# Side-chain swaps in an antibody Fv against a Streptosporangium proteinase inhibitor

A surface made largely of loops poses a mixed chemical problem: a binder must cover exposed rings and prolines, supply partners for the backbone groups it buries, and accommodate charges of both signs. The target here, an SSI family serine proteinase inhibitor from Streptosporangium (possibly one domain of it), presented such a surface to an antibody Fv. All structures were computed, and every binding call was a prediction drawn from the modeled interface, not a measurement.

Target sequence: MIPPWGPTVGGPYIKRLTLTVSRPGGVRTVWLGCGPTSGTHPRGEEACALLIRAQGDPARVGPLSWAACPQRYDPVAASATGTWNGRPIRYQRTFSNQCELRAETGVIFSF

Starting Fv: VH: QVQLQESGPGLVAPSQSLSITCTVSGFSLTDNVVNWVRQPPGKGLEWLGMIAYDGQAFYNSALKSRLSISKDNSKSQVFLKMNSLHTDDTARYYCARKQMHALDYWGQGTTLTVSS VL: DIVLTQSPASLSASVGETVTITCRASGNIDYRLAWYQQKQGKSPQLLVYYSWRLADGVPSRFSGSGSGTQYSLKINSLQPDDFGSYYCQHHENLVLTFGGGTKLEIK

Predicted starting complex, target first:
């Protein structure tokens, strides 16, 4: 995505996501900017490190551990929308429980 | 070590009911989801349903009206019941453990033949 | 519900060849795809999960890749023990779905 002023010589493309977690008890939303880290995410530096390796796509983080989660069904929905170096990000996924969300995405949705 | 083993009647007449038992070891049914999958002779795999750790069951929508999955945590057993059998239900029936989004351990399967 | 379409349905290859099997999903599945090997008369065995992660004990000549709706399983340097059937699988929204399978036969 190009900013409305056109391409900026010497200026960075933005790495900014709005992150949402939806549980039966409610919806929580934070925003996160990376390179440098900014926003309302409580573990923003760690989340940015994961997202940078995943090129802004939470699905590319992948399982951080296998077989570690109890198979409790307690669904949680996670989404990420925004832009990453001019590329739009749209991520939406429902997990069987918080442990699987953490296992597949690290701390990105830990808020 | 994780193991699953299916046992069933082998041969059943049409219109009767199927009851297959999956006995598990090496993991707890209170912490794990078990799935049922069948495979007709010479054909592919068809998911039938699953039972979650809390006893809630979920089914293949095409078969839901004929299926029932239950379990006994203390006996480490999962049960598959299918009513109103037809010859098309002839298949090998497997139970398998779900981990994340995959089935990491499978039983050896038990063959059901539906024939007059 | 997601529908998985595998191709080819069957293929013949020689020991030492490299083969690729594909799985197309009817919608975006974000890497939530597994691959299974089933040898004649045996139960399926998990090879790959999350599109690209090898299950424990699976030789590195197996690899998975893909994104969005298009996924592949690659087998380098086929061994005699690799012949059999291969299935892709997706799980989401309390639904689990298999592809139609690919039979890999010795040429």
């Amino acid at each position: 995505m190009i900013p409305p002023w056109g391409p900026t010589v010497g200026g960075p493309y933005i790495k900014r996501l709005t992150l949402t977690v939806s549980r039966p008890g409610g919806v929580r939303t934070v925003w996160l900017g990376c390179g440098p880290t900014s926003g309302t995410h409580p573990r923003g530096e760690e989340a940015c490190a994961l997202l940078i390796r995943a090129q802004g796509d939470p699905a590319r983080v992948g399982p951080l551990s296998w077989a570690a989660c109890p198979q409790r069904y307690d669904p949680v929905a996670a989404s990420a929308t925004g832009t990453w170096n001019g590329r739009p990000i749209r991520y939406q996924r429902t997990f069987s429980n918080q442990c699987e969300l953490r296992a597949e995405t690290g701390v990105i949705f830990s808020f | 070590q994780v193991q699953l083993q299916e046992s069933g009647p082998g041969l059943v007449a049409p219109s009767q009911s199927l009851s297959i038992t999956c006995t598990v070891s090496g993991f707890s049914l209170t912490d794990n989801v078990v799935n049922w999958v069948r495979q007709p002779p010479g054909k592919g795999l068809e998911w039938l349903g699953m039972i979650a750790y809390d006893g809630q069951a979920f089914y293949n929508s095409a078969l839901k009206s004929r299926l029932s999955i239950s379990k006994d945590n203390s006996k480490s057993q999962v049960f598959l019941k299918m009513n109103s059998l037809h010859t098309d239900d002839t298949a090998r029936y497997y139970c398998a453990r779900k981990q994340m989004h995959a089935l990491d351990y499978w039983g050896q399967g038990t063959t059901l033949t539906v024939s007059s | 519900d997601i529908v998985l379409t595998q191709s080819p349905a069957s293929l013949s290859a020689s020991v030492g060849e490299t083969v690729t099997i594909t799985c197309r999903a009817s919608g975006n599945i974000d890497y939530r795809l597994a691959w299974y090997q089933q040898k004649q008369g045996k139960s399926p065995q998990l090879l790959v999960y999350y599109s690209w992660r090898l299950a424990d004990g699976v030789p590195s000549r197996f690899s998975g890749s893909g994104s969005g709706t298009q996924y592949s399983l690659k087998i380098n340097s086929l061994q005699p023990d690799d012949f059999g059937s291969y299935y892709c699988q997706h799980h989401e929204n309390l639904v689990l779905t298999f592809g139609g399978g690919t039979k890999l036969e010795i040429k």

Numbering runs sequentially along each chain. Binder residues are labeled heavy or light, and residues without a chain label belong to the target. Each mutant was built on the incumbent, the best design up to that point, and compared with it.

In the starting model, heavy CDR-H1 and CDR-H2 met target Gln71 and Arg72, while CDR-H3 and the light framework surrounded Trp66. Light CDR-L1 and CDR-L2 covered Arg93 and the stretch from Ala59 to Pro63.

## The surface around Pro63 and Trp66

The first mutant combined heavy Q56L with heavy M100L, and predicted binding improved relative to the starting design. In CDR-H3, heavy Met100 had lain against target Trp66, Ala103 and Glu104; the shorter, branched leucine kept Ala103 and met Pro63, a plausible fit for a nonpolar patch. Heavy position 56, in CDR-H2, had no lasting contact in either form. Heavy Lys98 lost its hydrogen bond to Gln71, and heavy Tyr53 moved toward Cys69. Neither swap could be credited alone, and both were carried forward.

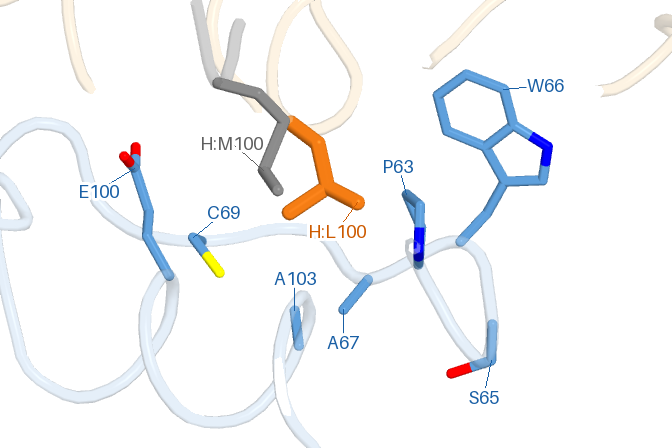
Heavy M100L beside target Pro63, Trp66 and Ala103, with the old side chain gray, the new one orange and target residues blue. In every panel, a dashed line is a polar contact in that particular model; the description keeps to bonds found in a majority of the models.

Heavy L100P, light D30E and light R53E were evaluated together, and the predicted effect was strongly unfavorable. The mutant could not be placed reliably on the target. In the incumbent, heavy Leu100 covered Pro63 and Ala103, light Asp30 in CDR-L1 formed a salt bridge with Arg93, and light Arg53 in CDR-L2 bonded to the Pro63 backbone. Proline could have distorted CDR-H3, and glutamate cannot donate arginine's hydrogen bond, but the causes were not separable. The swaps were discarded.

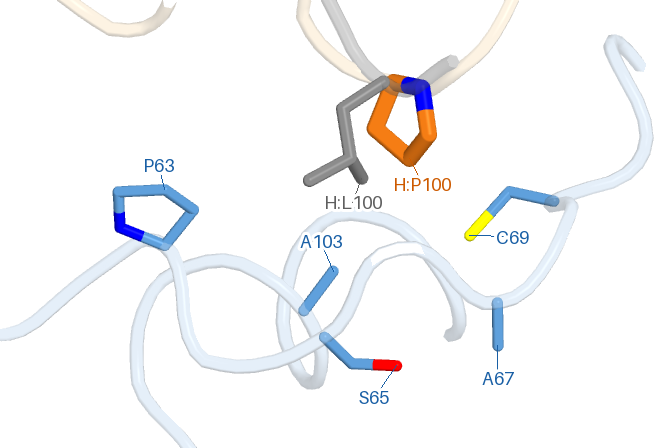
Heavy L100P with target Pro63, Ala67 and Ala103.

When light Y49I and Y50L were introduced, predicted affinity fell sharply, and no dependable binding geometry emerged. Light Tyr49, a framework residue, had rested on Pro63 and Trp66. Light Tyr50, in CDR-L2, had covered Gly62 and Pro63 while hydrogen-bonding to the Ala59 backbone. Aliphatic side chains offer neither a flat face nor a hydroxyl, which probably mattered against this shallow stretch. The tyrosines stayed.

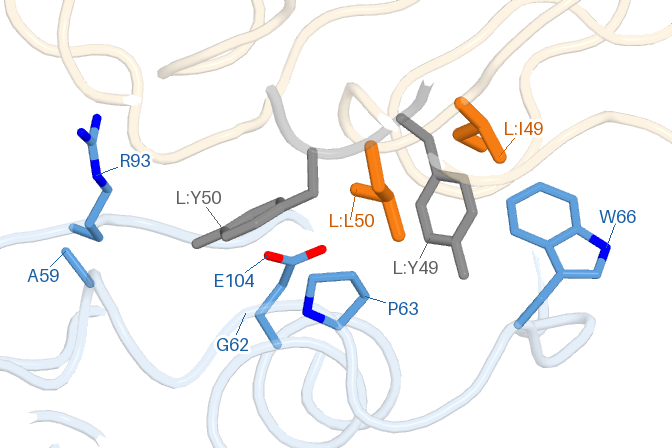
Light Y49I and Y50L with target Ala59, Gly62, Pro63 and Trp66.

## The loop from Ala68 to Tyr73

For heavy N32Y with heavy Y53D, predicted binding improved relative to the incumbent. In CDR-H1, heavy Asn32 had only grazed Ala68, whereas the larger tyrosine lay against it. In CDR-H2, heavy Tyr53 had covered Cys69 and Pro70; aspartate kept Pro70 and added a hydrogen bond to the Gln71 backbone, as suits an acceptor facing an exposed loop. Heavy Lys98 regained its bond to Gln71, and light Trp52 reached Val61 and Gly62. The pair was adopted.

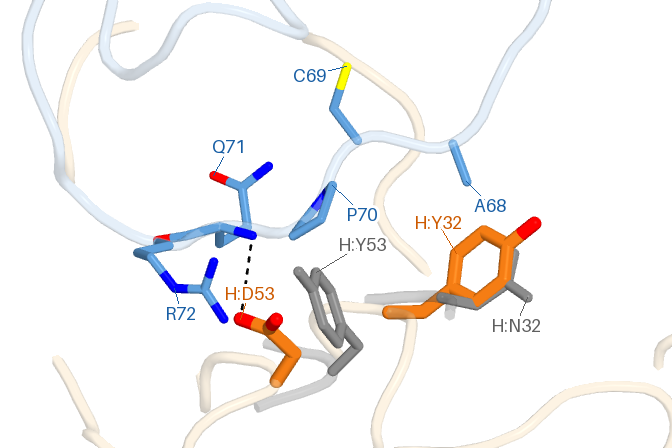
Heavy N32Y and Y53D with target Ala68, Cys69, Pro70 and Gln71.

Heavy V33S was evaluated alone, and the predicted effect was neutral. The CDR-H1 valine had sat against Gln71, which the smaller serine only brushed, while light Tyr50 gained a hydrogen bond to Arg93. The valine contact therefore seemed to contribute little, or its loss was offset. The incumbent was kept.

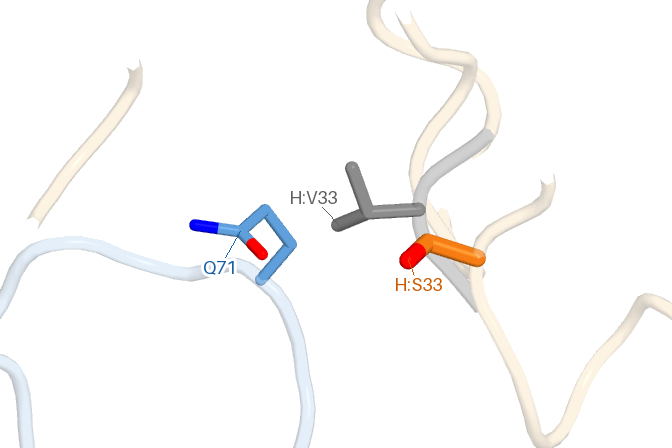
Heavy V33S beside target Gln71.

With heavy D54I, light A55L and light L94E in the binder, predicted affinity rose. None of the original residues had held a stable contact. Light Leu55 in CDR-L2 now lay against Trp66, and heavy Ile54 in CDR-H2 skimmed Tyr73. Light Glu94 in CDR-L3 both leaned on Tyr73 and hydrogen-bonded to it, a natural pairing of carboxylate and phenol. The binder also shifted: heavy Asp31 and Tyr32 engaged Gln71, while heavy Asp53 left Pro70 and Gln71. The gain could not be assigned to one swap, and all three were retained.

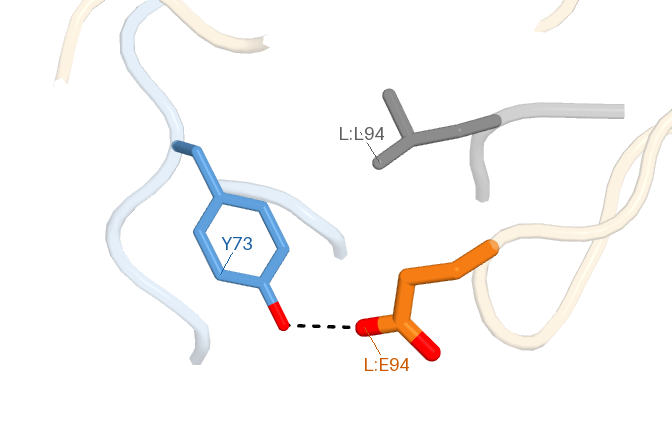
Light L94E beside target Tyr73.

For light N93V alone, modeled binding improved over the incumbent. The CDR-L3 asparagine had made no persistent contact, but valine settled against target Tyr73, Thr94 and Phe95. A compact nonpolar side chain probably suited these aromatic neighbors better than an amide, which is costly to remove from water. Heavy Leu56 also reached Tyr73 and light Tyr31 bonded to Arg60, although CDR-H3 gave up contacts with Gln71 and Ala103. This mutant became the incumbent.

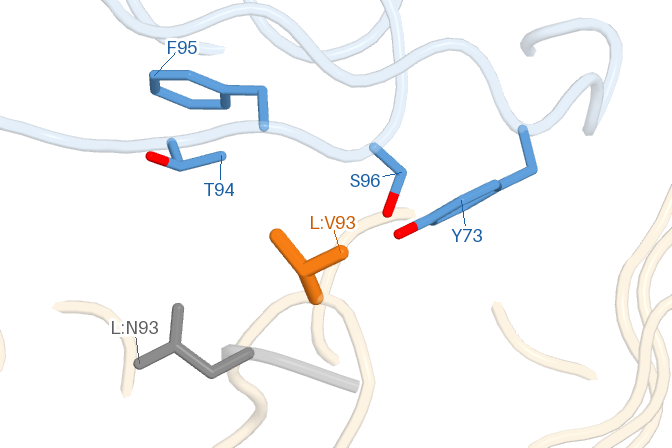
Light N93V with target Tyr73, Thr94, Phe95 and Ser96.

## CDR-H3 and its neighbors

Heavy K98E was assessed alone, and the predicted call was strongly unfavorable. Heavy Lys98 had hydrogen-bonded to Gln71 and formed a salt bridge with target Glu100; glutamate kept only a marginal contact with Gln71. The reversal removed an ion pair and brought negative charge toward an acidic residue, the likely reason for the loss. A new bond from heavy His101 to Glu100 did not compensate, and the lysine stayed.

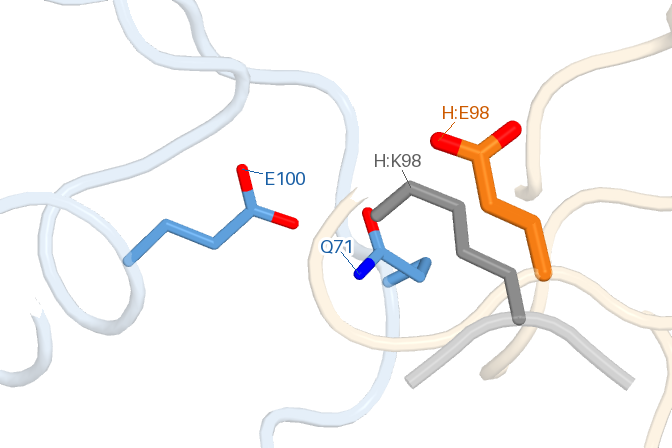
Heavy K98E with target Gln71 and Glu100.

When heavy A52L and Q99L were put into the binder, predicted affinity dropped steeply. Heavy Gln99 had lain on Trp66 and hydrogen-bonded to the Ala67 backbone, whereas leucine, which has no polar side-chain group, merely grazed Gln71. In CDR-H2, heavy Leu52 reached Tyr73 where alanine had not, but heavy Leu56 lost that ring, perhaps through crowding. Heavy Asp104 also left Trp66. Either swap could have been responsible, and both were rejected.

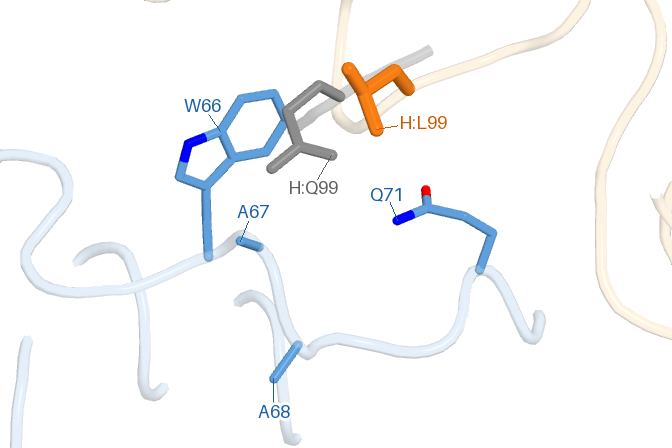
Heavy Q99L with target Trp66, Ala67 and Gln71.

For heavy V33S with heavy D104L, predicted binding was essentially unchanged. Serine again loosened the contact with Gln71. Heavy Leu104 lay against Trp66 just as the aspartate had, suggesting that this contact did not depend on charge. Heavy Asp31 gained a salt bridge to Arg72, and light Tyr31 lost its bond to Arg60. The incumbent stood.

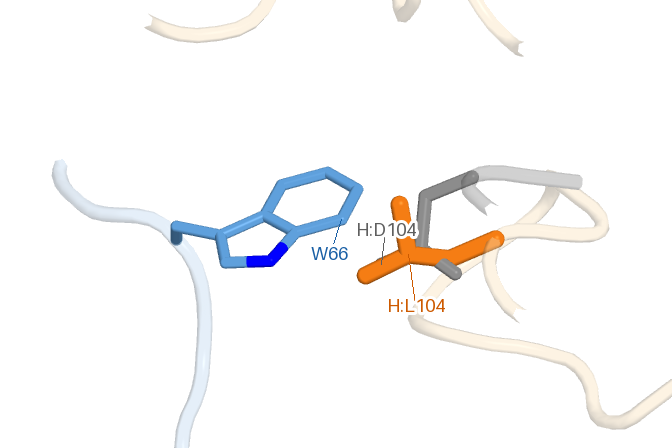
Heavy D104L beside target Trp66.

## The edges near Arg60, Gln71 and Glu104

Light I29Q and Y31D, both in CDR-L1, were evaluated together, with a strongly unfavorable prediction. Light Tyr31 had covered Ala59 and Arg60 and hydrogen-bonded to the latter. The short aspartate lost that footing and formed no salt bridge in exchange. Light position 29 only skimmed Arg93 in either form. Light Asp30 also left Ala59, and light Arg32 lost its salt bridge to Glu104, suggesting a wider disturbance of the loop. Neither swap was kept.

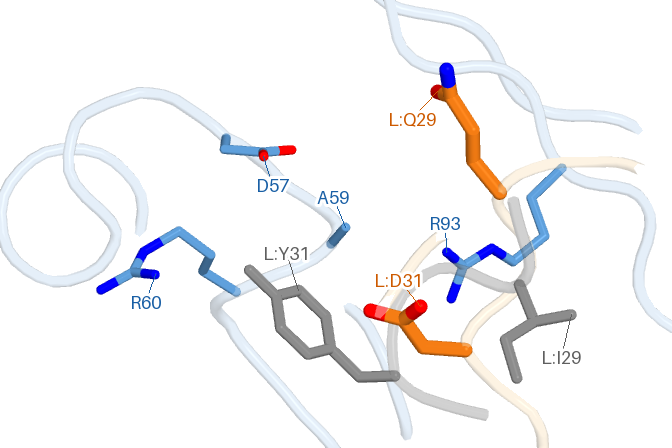
Light I29Q and Y31D with target Asp57, Ala59, Arg60 and Arg93.

With heavy V33S, heavy A57T and light S51A installed, predicted affinity fell sharply. Serine again only brushed Gln71, and the other positions, in CDR-H2 and CDR-L2, had no stable target contact before or after. Light Glu94 lost its hydrogen bond to Tyr73, but the contacts hardly explained so large a drop. Because V33S had been tolerated earlier, an indirect effect of the other swaps seemed more likely. The mutant was discarded.

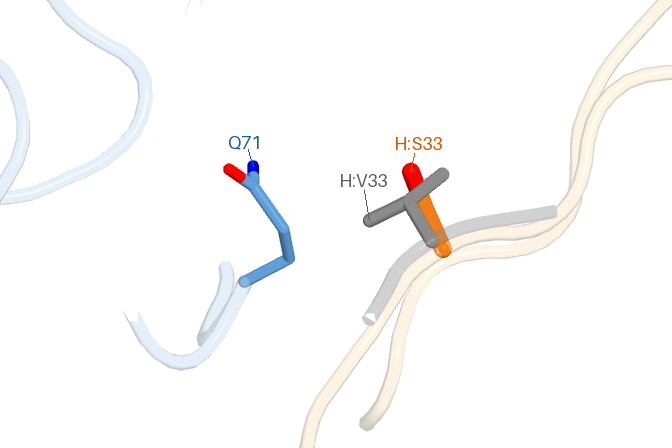
Heavy V33S next to target Gln71.

For heavy H101T, the predicted binding call was about the same as for the incumbent. Histidine and threonine each made only glancing contact with Glu104, so this CDR-H3 position appeared to carry little load in that pose. The histidine was retained.

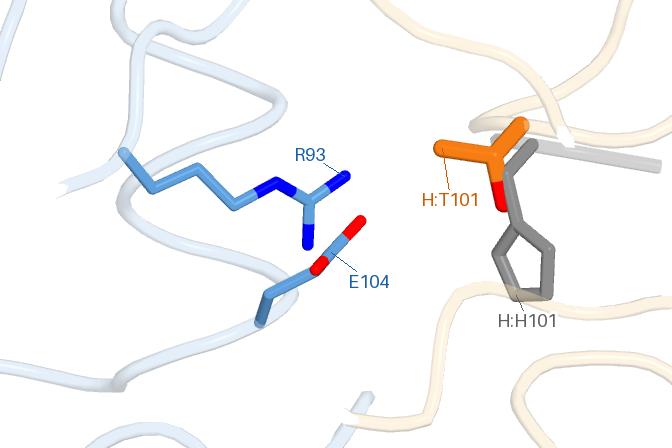
Heavy H101T with target Arg93 and Glu104.

Heavy D31Q and light Y31W were evaluated as a pair, and the computed effect was strongly unfavorable. Heavy Gln31 made firmer contact than the aspartate, meeting Pro70 and bonding backbone to backbone with Gln71. Light Trp31 still covered Ala59 and Arg60 but lost the hydrogen bond to Arg60, and light Asp30 no longer rested on Arg93. The Arg60 bond had been lost harmlessly in the D104L mutant, so tryptophan's bulk or the removal of the heavy-chain charge may have mattered more. Both swaps were dropped.

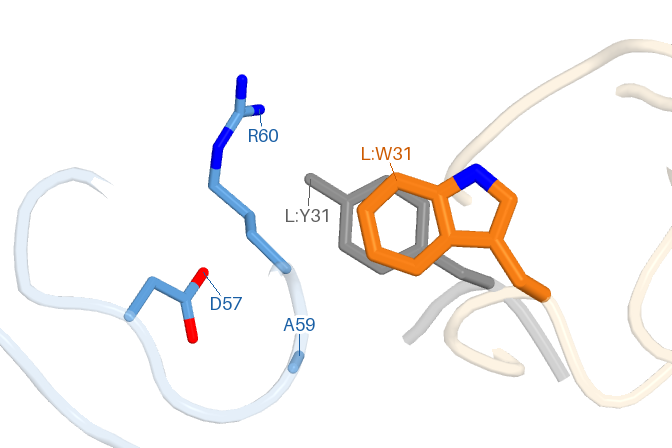
Light Y31W with target Asp57, Ala59 and Arg60.

## CDR-L2 and the rim of Trp66

When heavy I54V, heavy L100F and light Y50F were introduced, predicted affinity fell. Heavy Val54 lost isoleucine's slight contact with Tyr73, while heavy Phe100 kept Pro63 and Trp66 and added Ala103. Light Phe50 still covered Gly62 and Pro63 but lost the Ala59 backbone bond and the contact with Glu104. The missing hydroxyl was a plausible cause, though not an isolated one. The incumbent remained.

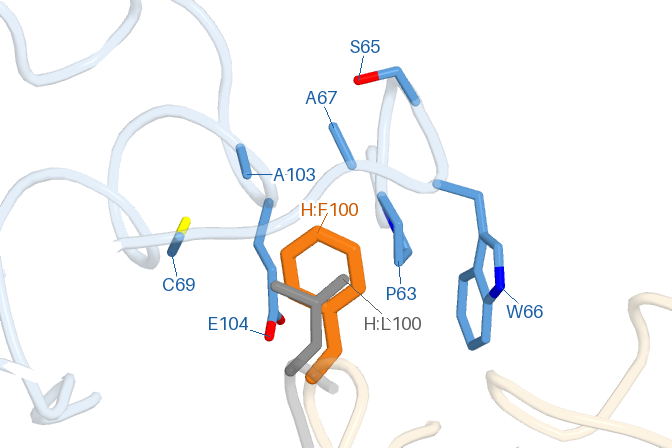
Heavy L100F with target Pro63, Trp66, Ala103 and Glu104.

For light Y50F with light L55P, predicted binding weakened relative to the incumbent. Phenylalanine shed the same contacts as before, and light Pro55 lost leucine's hold on Trp66, as did heavy Asp104. New hydrogen bonds from heavy Gln99 and His101 did not make up the difference. The result again implicated the tyrosine hydroxyl, although proline may have contributed. Neither swap was adopted.

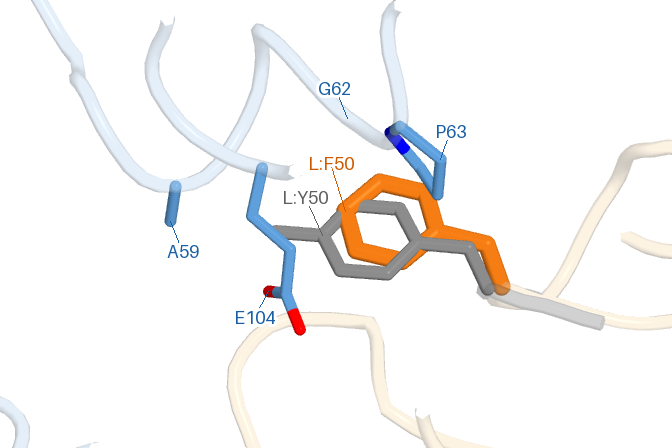
Light Y50F with target Ala59, Gly62, Pro63 and Glu104.

Heavy A102V and light I29W were assessed together, and the predicted call was unfavorable. Heavy Val102 in CDR-H3 met Trp66 more fully than alanine had, while light Trp29, like isoleucine, scarcely reached Arg93. The contacts did not explain the decline; the bulky tryptophan may have strained CDR-L1. The pair was rejected.

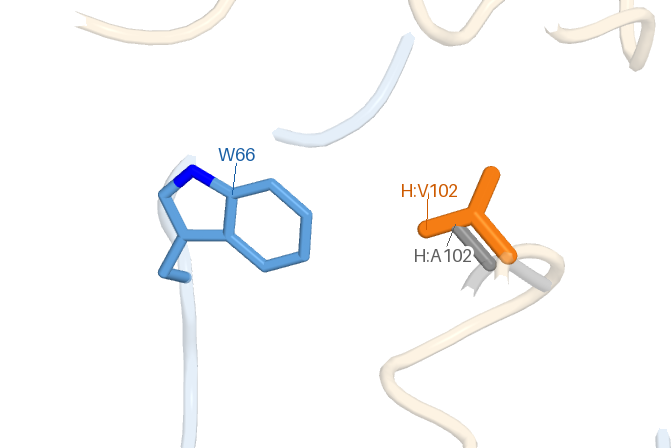
Heavy A102V beside target Trp66.

When heavy A102Q, light W52R and light H91G were put into the binder, predicted affinity rose. Heavy Gln102 grazed Trp66 as alanine had. Light Arg52 gave up tryptophan's faint contacts with Arg60, Val61 and Gly62, and light position 91, in CDR-L3, had no lasting contact in either form. Any benefit was probably indirect: heavy Asp31 formed a salt bridge with Arg72, heavy Ile54 settled on Tyr73, and heavy Gln99 met Gln71. All three swaps were kept.

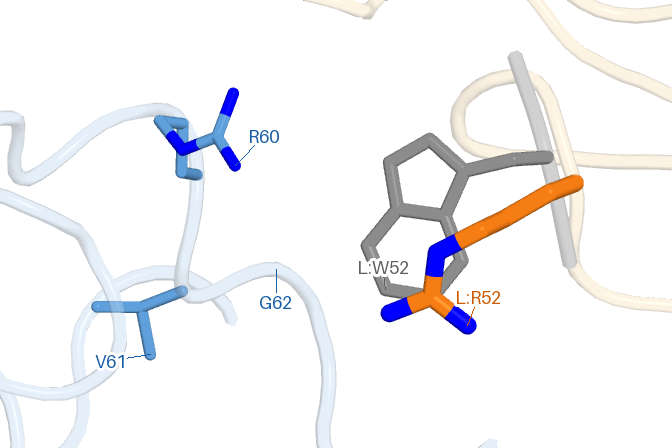
Light W52R with target Arg60, Val61 and Gly62.

## The interface as a whole

This last mutant was the best design overall, with a confidently modeled interface and much stronger predicted binding than the start. It carried heavy N32Y, Y53D, D54I, Q56L, M100L and A102Q, and light W52R, A55L, H91G, N93V and L94E.

Final Fv: VH: QVQLQESGPGLVAPSQSLSITCTVSGFSLTDYVVNWVRQPPGKGLEWLGMIADIGLAFYNSALKSRLSISKDNSKSQVFLKMNSLHTDDTARYYCARKQLHQLDYWGQGTTLTVSS VL: DIVLTQSPASLSASVGETVTITCRASGNIDYRLAWYQQKQGKSPQLLVYYSRRLLDGVPSRFSGSGSGTQYSLKINSLQPDDFGSYYCQHGEVEVLTFGGGTKLEIK

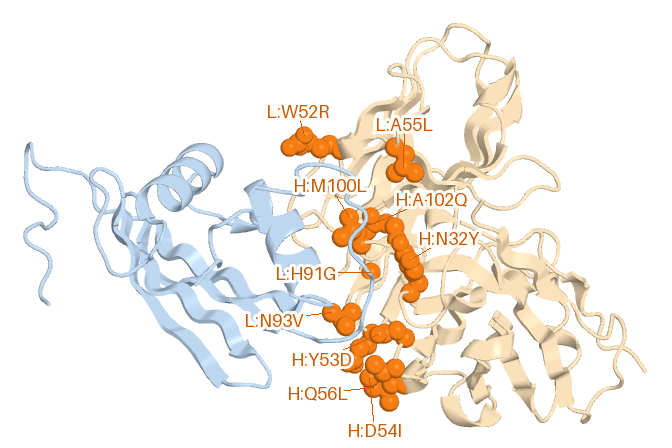
The final complex, with the target pale blue, the binder pale orange and side chains that differ from the start shown as orange spheres.

The predictions favored nonpolar cover for the target's exposed rings. Pro63 and Trp66 were served by light Tyr49, Tyr50 and Leu55 and heavy Leu100. Tyr73 was enclosed by hydrophobic CDR-H2 residues and light Val93, with light Glu94 as its hydrogen-bond partner. A small nonpolar side chain at light 93, which also reached Phe95, was the only gain traced to a single swap.

They also favored polar groups that met the target's backbone and charges: the light Tyr50 hydroxyl at Ala59, light Arg53 at Pro63, heavy Gln99 at Ala67, and acidic light Asp30 and heavy Asp31 at Arg93 and Arg72. Tyrosine remained the preferred residue at light 31, over Ala59 and Arg60. Heavy 33, 101 and 104 tolerated the swaps tried.

The clearest thing to avoid was an acid at heavy 98, near target Glu100, even though the lysine there made no steady contact in the final model. On the less direct evidence of combined swaps, the predictions also disfavored replacing the light-chain tyrosines at 31, 49 and 50, altering light Ile29, putting proline beside Pro63 or Trp66, and trading the heavy Gln99 amide for a purely nonpolar side chain.